Swaps in a minibinder against a bacterial DUF4253 domain-containing protein

The target was a bacterial DUF4253 domain-containing protein: MEALERITERVCRNGHPDDPETPRPLLSIDEFFEGNDVVGSIGCNLIDIPHPNEFFKVLKAIINRPDVKDIRIQVSAFDDPDWPFSDTVYIMTSASESEIGSCFPEHLKPDEIWEGFVNQDYEAYEIPAETRPVAVWWD

The starting minibinder was: NGKKPGPEREILMGQIQELRNIKKEIKAEFKPLLDEAREAGDMKLWEKLKKIKNKMNYELEKMKEAIEAEMEQ

In silico complex, binder last:
Amino acid sequence: MEALERITERVCRNGHPDDPETPRPLLSIDEFFEGNDVVGSIGCNLIDIPHPNEFFKVLKAIINRPDVKDIRIQVSAFDDPDWPFSDTVYIMTSASESEIGSCFPEHLKPDEIWEGFVNQDYEAYEIPAETRPVAVWWD
Amino acid sequence: NGKKPGPEREILMGQIQELRNIKKEIKAEFKPLLDEAREAGDMKLWEKLKKIKNKMNYELEKMKEAIEAEMEQ
């Protein structure tokens, strides 16, 4: 199965993400990044957009921290046929926002970091025990 | 090796800089709108504004990629 076909099925299983009534998909790191060669599918608002593999490497390093139990990629749109779009990643962690922010090199630095989900209409997800969602956002 | 001659390459580099400047303008225009929506708790508007901005920037990135491919011919 081609990567685009696989991620399309995953992202659209509860409705199309462009429909505002569709619960926001929350993909694992591997679900979003496997086969993703589309510059701008994440971080498109950065002046110089790193390749998705740069985001993948940093997120894989973060999920390997002992104080991080999961990472979820929010899909915000799928209005371009090349790849689904994300600007927000949730890191399930006991670490502080400052500690999480320090994990990002300057060229991948989020524009904002905060605690909590911003949308009430996400696909079903159980937050791991002893963690809180820390959101990183590339505006 | 497939690169454009110097003067033509300089024109294309200038076009890339124009795209970078447009991205900065979009960010500056949308920032206060996004902040106001979030402070008001209007998260549907906030998401709509993000989606519009993100699509504009994604299209700019596609234009940049086409210009970069032109420079390498």

Nothing here was measured; every structure and outcome is a computed prediction.

1. The first swap was Arg20Val, in binder helix 1, where the arginine lay against target Ile47 and formed a salt bridge with Asp48. If this swap were made, binding would probably be about the same, so the starting design stayed. Valine only grazed Ile47 and lost the bridge, which suggested that this charge pair contributed little.

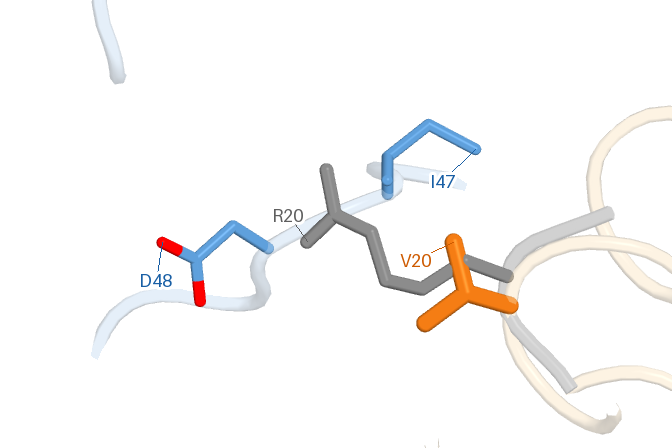
Arg20Val beside target Ile47 and Asp48, with the old side chain gray, the new one orange and target residues blue. These views use one predicted model apiece and draw its polar contacts as dashes; some don't hold up in repeat predictions, and the text doesn't count them.

2. Arg38Lys and Asn57Leu came together. Arg38 in helix 1 had paired with target Glu112, while Asn57 in helix 2 had touched target Cys44 and hydrogen-bonded to Asn45. The predicted effect was unfavorable for binding, and both were dropped. The variant could not be placed reliably on the target. Leucine's side chain cannot hydrogen-bond, a plausible cost, but either swap could have been responsible.

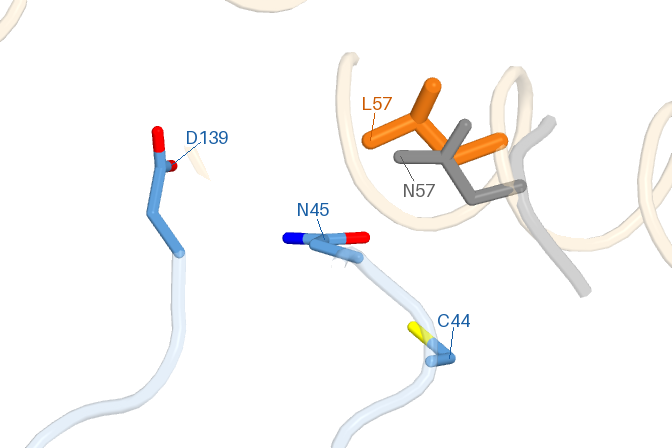
Asn57Leu beside target Cys44, Asn45 and Asp139.

3. Trp46Leu and Glu65Trp both fell in helix 2. Trp46 had nestled against target Trp114, Val118 and Trp137, whereas Glu65 only brushed target Val39. By the model's reckoning, this variant was a weaker binder than the starting design. No dependable binding geometry emerged. Leucine may have been too small to cover that hydrophobic patch, though the new tryptophan could also have interfered.

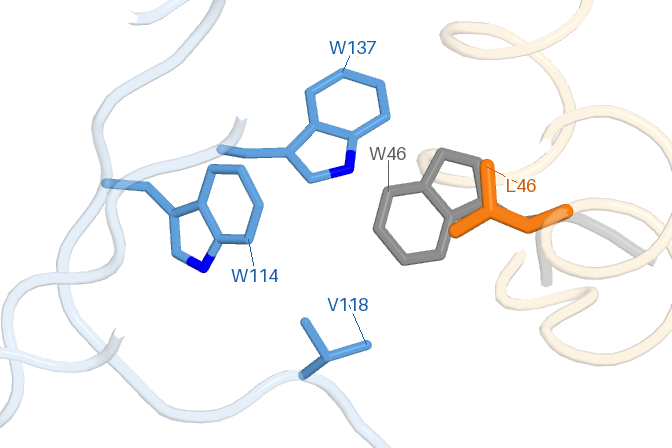
Trp46Leu beside target Trp114, Val118 and Trp137.

4. Lys50His replaced a helix 2 lysine that lay along target Trp137 and formed a salt bridge with Asp87. If it were made, binding would probably be compromised, so lysine stayed. The modelled complex was too uncertain to supply contacts. Possibly the short, polar ring fitted badly where a flexible hydrocarbon stem had met the tryptophan.

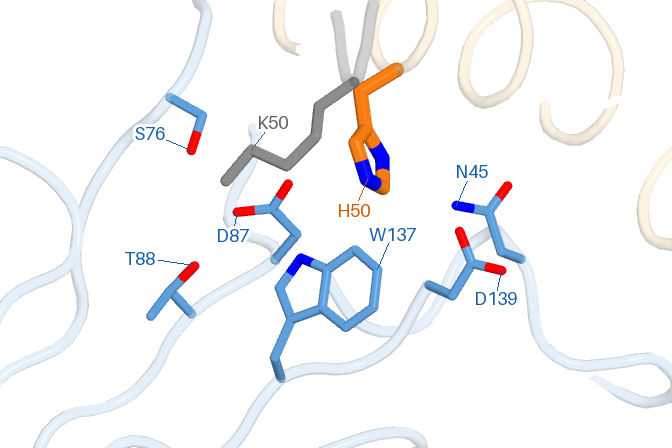
Lys50His near target Ser76, Asp87, Trp137 and Asp139.

5. Tyr58Arg changed a helix 2 residue resting on target Val38, Gly40 and Asp80. The computed effect was favorable for binding, and this became the best design so far. Arginine settled against target Cys44 and Phe85 and formed a salt bridge with Asp79. A long, positive side chain probably suited the spot because it could pack while reaching the acidic loop.

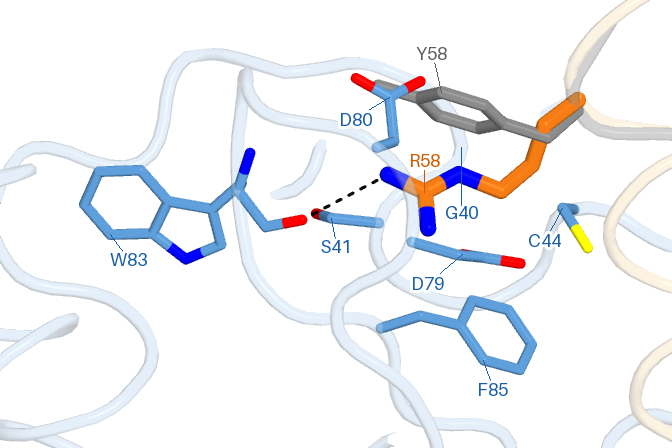
Tyr58Arg near target Cys44, Asp79, Asp80 and Phe85.

6. This variant combined Arg20Val with Met43Gln, Glu47Thr and Lys55His in helix 2. Arg20 had contacted target Ile47 and Asp48, and Glu47 had hydrogen-bonded to target Gln120. Met43 had skimmed target Val118 and Asn119, as Lys55 had target Asp79. The model rated it a far weaker binder than the best design so far, and found no trustworthy pose. Since Arg20Val alone had been tolerated earlier, suspicion fell on the helix 2 swaps or the combination.

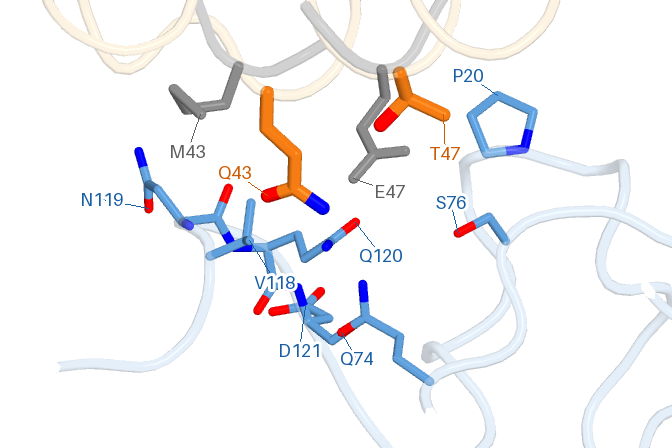
Glu47Thr and Met43Gln near target Val118, Asn119 and Gln120.

7. Arg58Gly removed the helix 2 side chain that met target Cys44, Phe85 and Asp79. If it were made, binding would probably be severely compromised, so arginine stayed. The binder's placement became uncertain. Glycine offers no charge and little to pack with, and it tends to destabilize helices, all of which may have mattered.

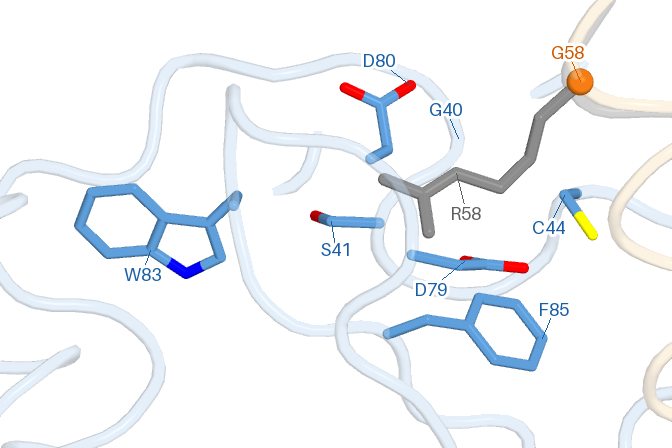
Arg58Gly, laid onto the earlier design's pose, near target Cys44, Asp79 and Phe85.

8. Leu34Val shortened a helix 1 residue that leaned on target Trp137. The predicted effect was roughly neutral, and leucine was retained. Valine still reached Trp137, so a smaller hydrophobic group apparently sufficed. Elsewhere, binder Asn54 lost its hydrogen bond to target Asp87 without evident cost.

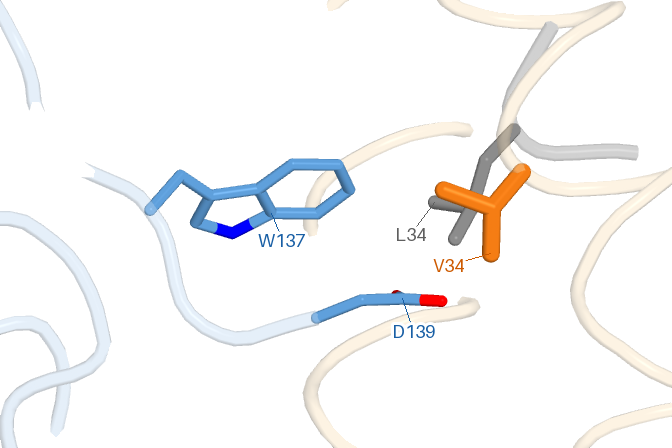
Leu34Val beside target Trp137 and Asp139.

9. Lys24Ile and Lys50Leu changed one lysine in each helix. Lys24 had touched target Ile47, and Lys50 had engaged target Asp87 and Trp137. By the model's reckoning, the variant bound about as well as the best design so far, which stayed. Ile24 and Leu50 kept the hydrophobic contacts, but the Asp87 bridge disappeared. That bridge therefore looked dispensable, at least in this pairing, and histidine's earlier trouble at position 50 more likely reflected shape or polarity.

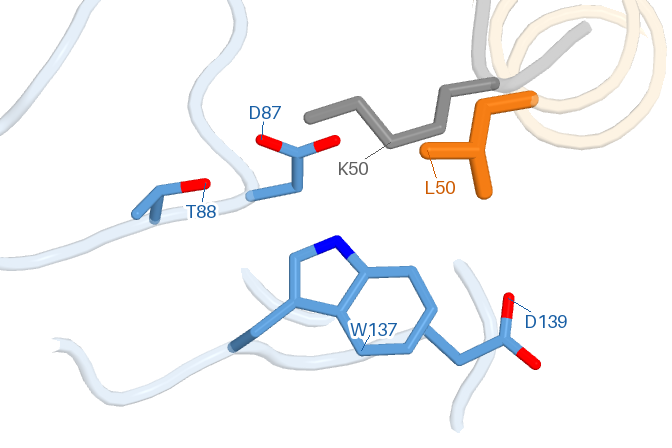
Lys50Leu near target Asp87 and Trp137.

10. Arg20Tyr, Lys51Met, Lys55His and Arg58Ser came together. On the target, Arg20 had contacted Ile47 and Asp48, Lys51 had paired with Asp18 and touched Ala77, Lys55 had grazed Asp79, and Arg58 had engaged Cys44, Phe85 and Asp79. The computed effect was strongly unfavorable, and none was kept. No convincing complex formed in the model. Removing four positive charges opposite an acidic surface was a likely cause. The result echoed Arg58Gly, without isolating position 58.

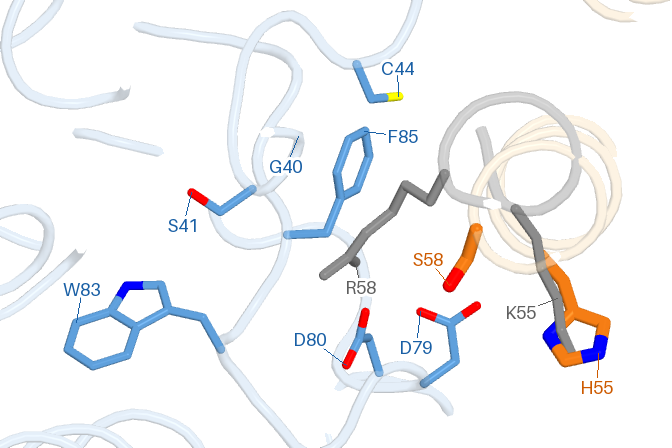
Arg58Ser and Lys55His near target Cys44, Asp79, Asp80 and Phe85.

11. Glu47Asp and Glu65Gln altered two helix 2 glutamates, the first hydrogen-bonded to target Gln120 and the second just reaching Val39. If both were made, binding would probably improve, and they were carried forward. Asp47 kept the hydrogen bond and added a salt bridge with target Arg24, while Gln65 remained peripheral and binder Lys51 lost its bridge to target Asp18. Either the new pairing or the binder's reduced negative charge could have helped.

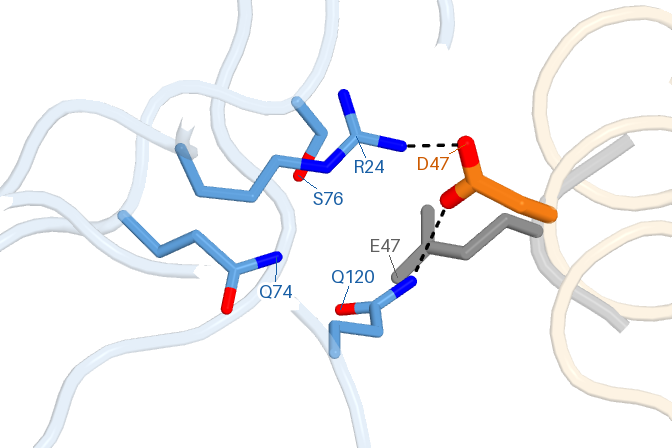
Glu47Asp near target Arg24 and Gln120.

12. Phe30Tyr in helix 1 accompanied Met43Ile, Ile52Thr and Asn54His in helix 2. Phe30 and Ile52 had no consistent target partners, and Met43 had skimmed target Val118 and Asn119. Asn54 had sat against target Cys44 and Phe85, hydrogen-bonding to Asn45. The model judged this variant a stronger binder, making it the best design so far. Ile43 packed against target Asn119 and Gln120, His54 kept its packing but hydrogen-bonded to target Asp79, and Tyr30 and Thr52 stayed out of steady contact. Binder Arg38 and Trp46 gained packing against target Trp114. Binder Arg58 exchanged its Asp79 and Phe85 contacts for a hydrogen bond to the target's Val39 backbone, and binder Asp47 lost its salt bridge. A better overall fit seemed likely, but no single swap could be credited.

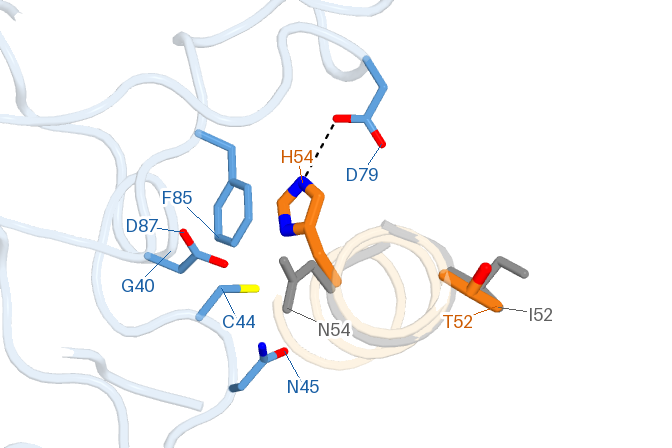
Asn54His and Ile52Thr with target Cys44, Asn45, Asp79 and Phe85.

13. Arg38Asn was paired with Lys55His. Arg38 had bridged to target Glu112 and lain against Trp114, while Lys55 had rested on target Asp79. The predicted effect was unfavorable, and neither was kept. Asn38 made no lasting contact, His55 scarcely reached Asp79, and binder Trp46 came away from target Trp114. Both positions had lost reach and positive charge beside acidic partners, which probably explained the decline.

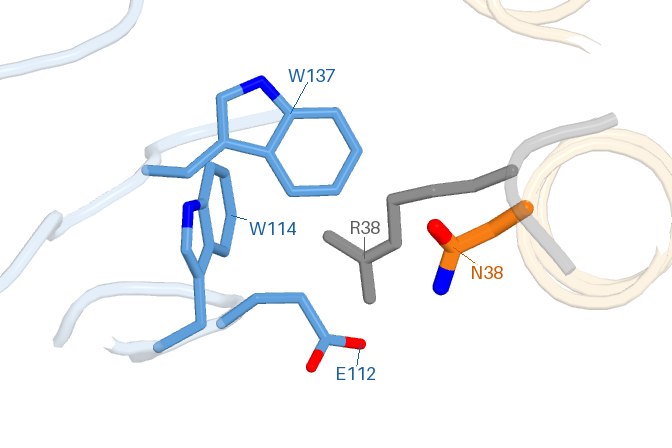
Arg38Asn near target Glu112, Trp114 and Trp137.

14. His54Arg and Gln65Ile both sat in helix 2. His54 had contacted target Cys44, Phe85 and Asp79, and Gln65 had brushed target Val39. If these swaps were made, binding would probably suffer greatly, so they were dropped. Arg54 retained only Phe85, Ile65 had no regular partner, and binder Asp47 lost its hydrogen bond to target Gln120. Arginine may have been too long for a site that accepted asparagine and histidine, although its effect was not isolated.

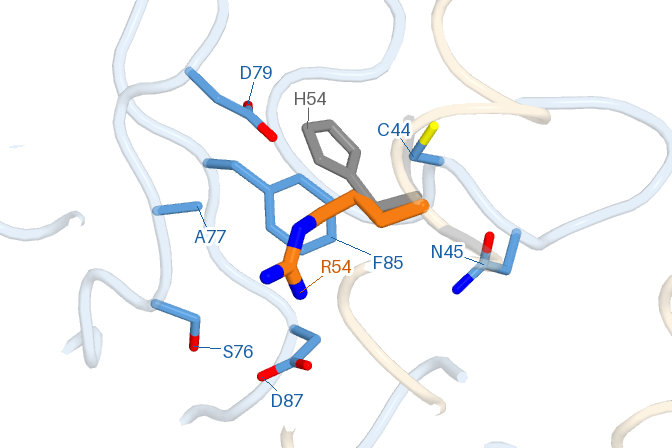
His54Arg near target Cys44, Asp79 and Phe85.

15. Leu34Lys changed a helix 1 leucine that by now only grazed target Trp137 and Asp139. By the model's reckoning, the variant roughly matched the best design so far, and it was not adopted. Lysine lay against Trp137 and formed a salt bridge with Asp139, but binder Arg38 and Lys53 lost packing against target Trp114 and Asp139, respectively. The gains and losses may have cancelled.

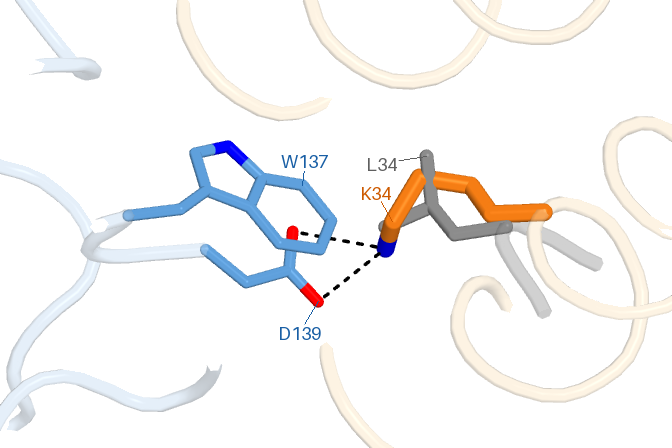
Leu34Lys beside target Trp137 and Asp139.

16. Lys24Ser, Leu34Met, Ile43Lys and Lys51Glu spanned both helices. On the target, Lys24 had touched Ile47, Leu34 had grazed Trp137 and Asp139, and Ile43 had met Asn119 and Gln120. Lys51 had hydrogen-bonded to the target's Ser76 backbone, close to its like-charged Arg24. The computed effect was strongly unfavorable, and the variant was discarded. Met34 packed against Trp137, but Ser24 hardly reached Ile47, and Lys43 and Glu51 found no stable partners. Binder Arg38 and Trp46 also left target Trp114, and binder Asp47 lost its hydrogen bond. These accumulated losses probably outweighed any relief of charge repulsion.

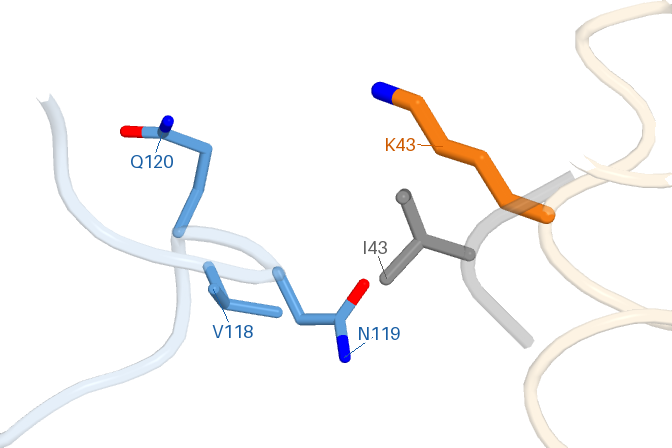
Ile43Lys near target Val118, Asn119 and Gln120.

The best design overall was variant 12, carrying Phe30Tyr, Met43Ile, Glu47Asp, Ile52Thr, Asn54His, Tyr58Arg and Glu65Gln. It was predicted to bind far better than the start, with a confidently modelled interface.

Its sequence was: NGKKPGPEREILMGQIQELRNIKKEIKAEYKPLLDEAREAGDIKLWDKLKKTKHKMNRELEKMKQAIEAEMEQ

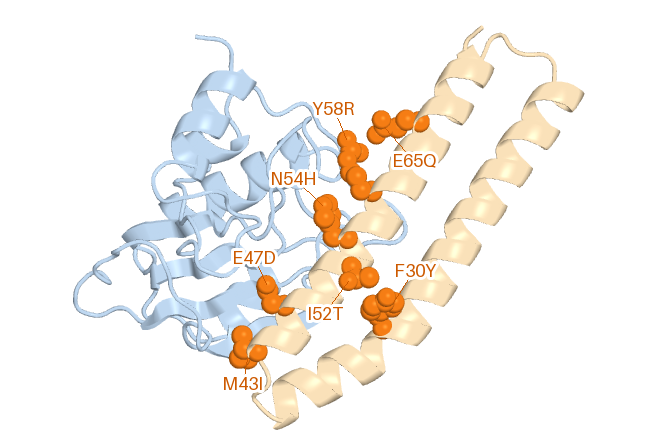
The final complex, with the target pale blue, the binder pale orange and side chains that differ from the start as orange spheres.

The predictions favored long, positive side chains facing this target's acidic residues. The clearest case was binder Arg58, which ended up paired with target Asp80 and Asp82. Combined swaps gave less direct support for binder Arg38 beside target Glu112, a large aromatic at 46 against the target's tryptophans, and a compact hydrogen-bonding residue at 54. The favored design also used Ile43 for packing and Asp47 and Asn57 for hydrogen bonds. Binder positions 20 and 34 were forgiving, and 24 and 50 jointly accepted aliphatic replacements. The predictions argued against glycine at 58, histidine at 50, and combinations that stripped away positive charge or packing. A new salt bridge brought no predicted gain when its only accompaniment was a trade of packing, as with Leu34Lys.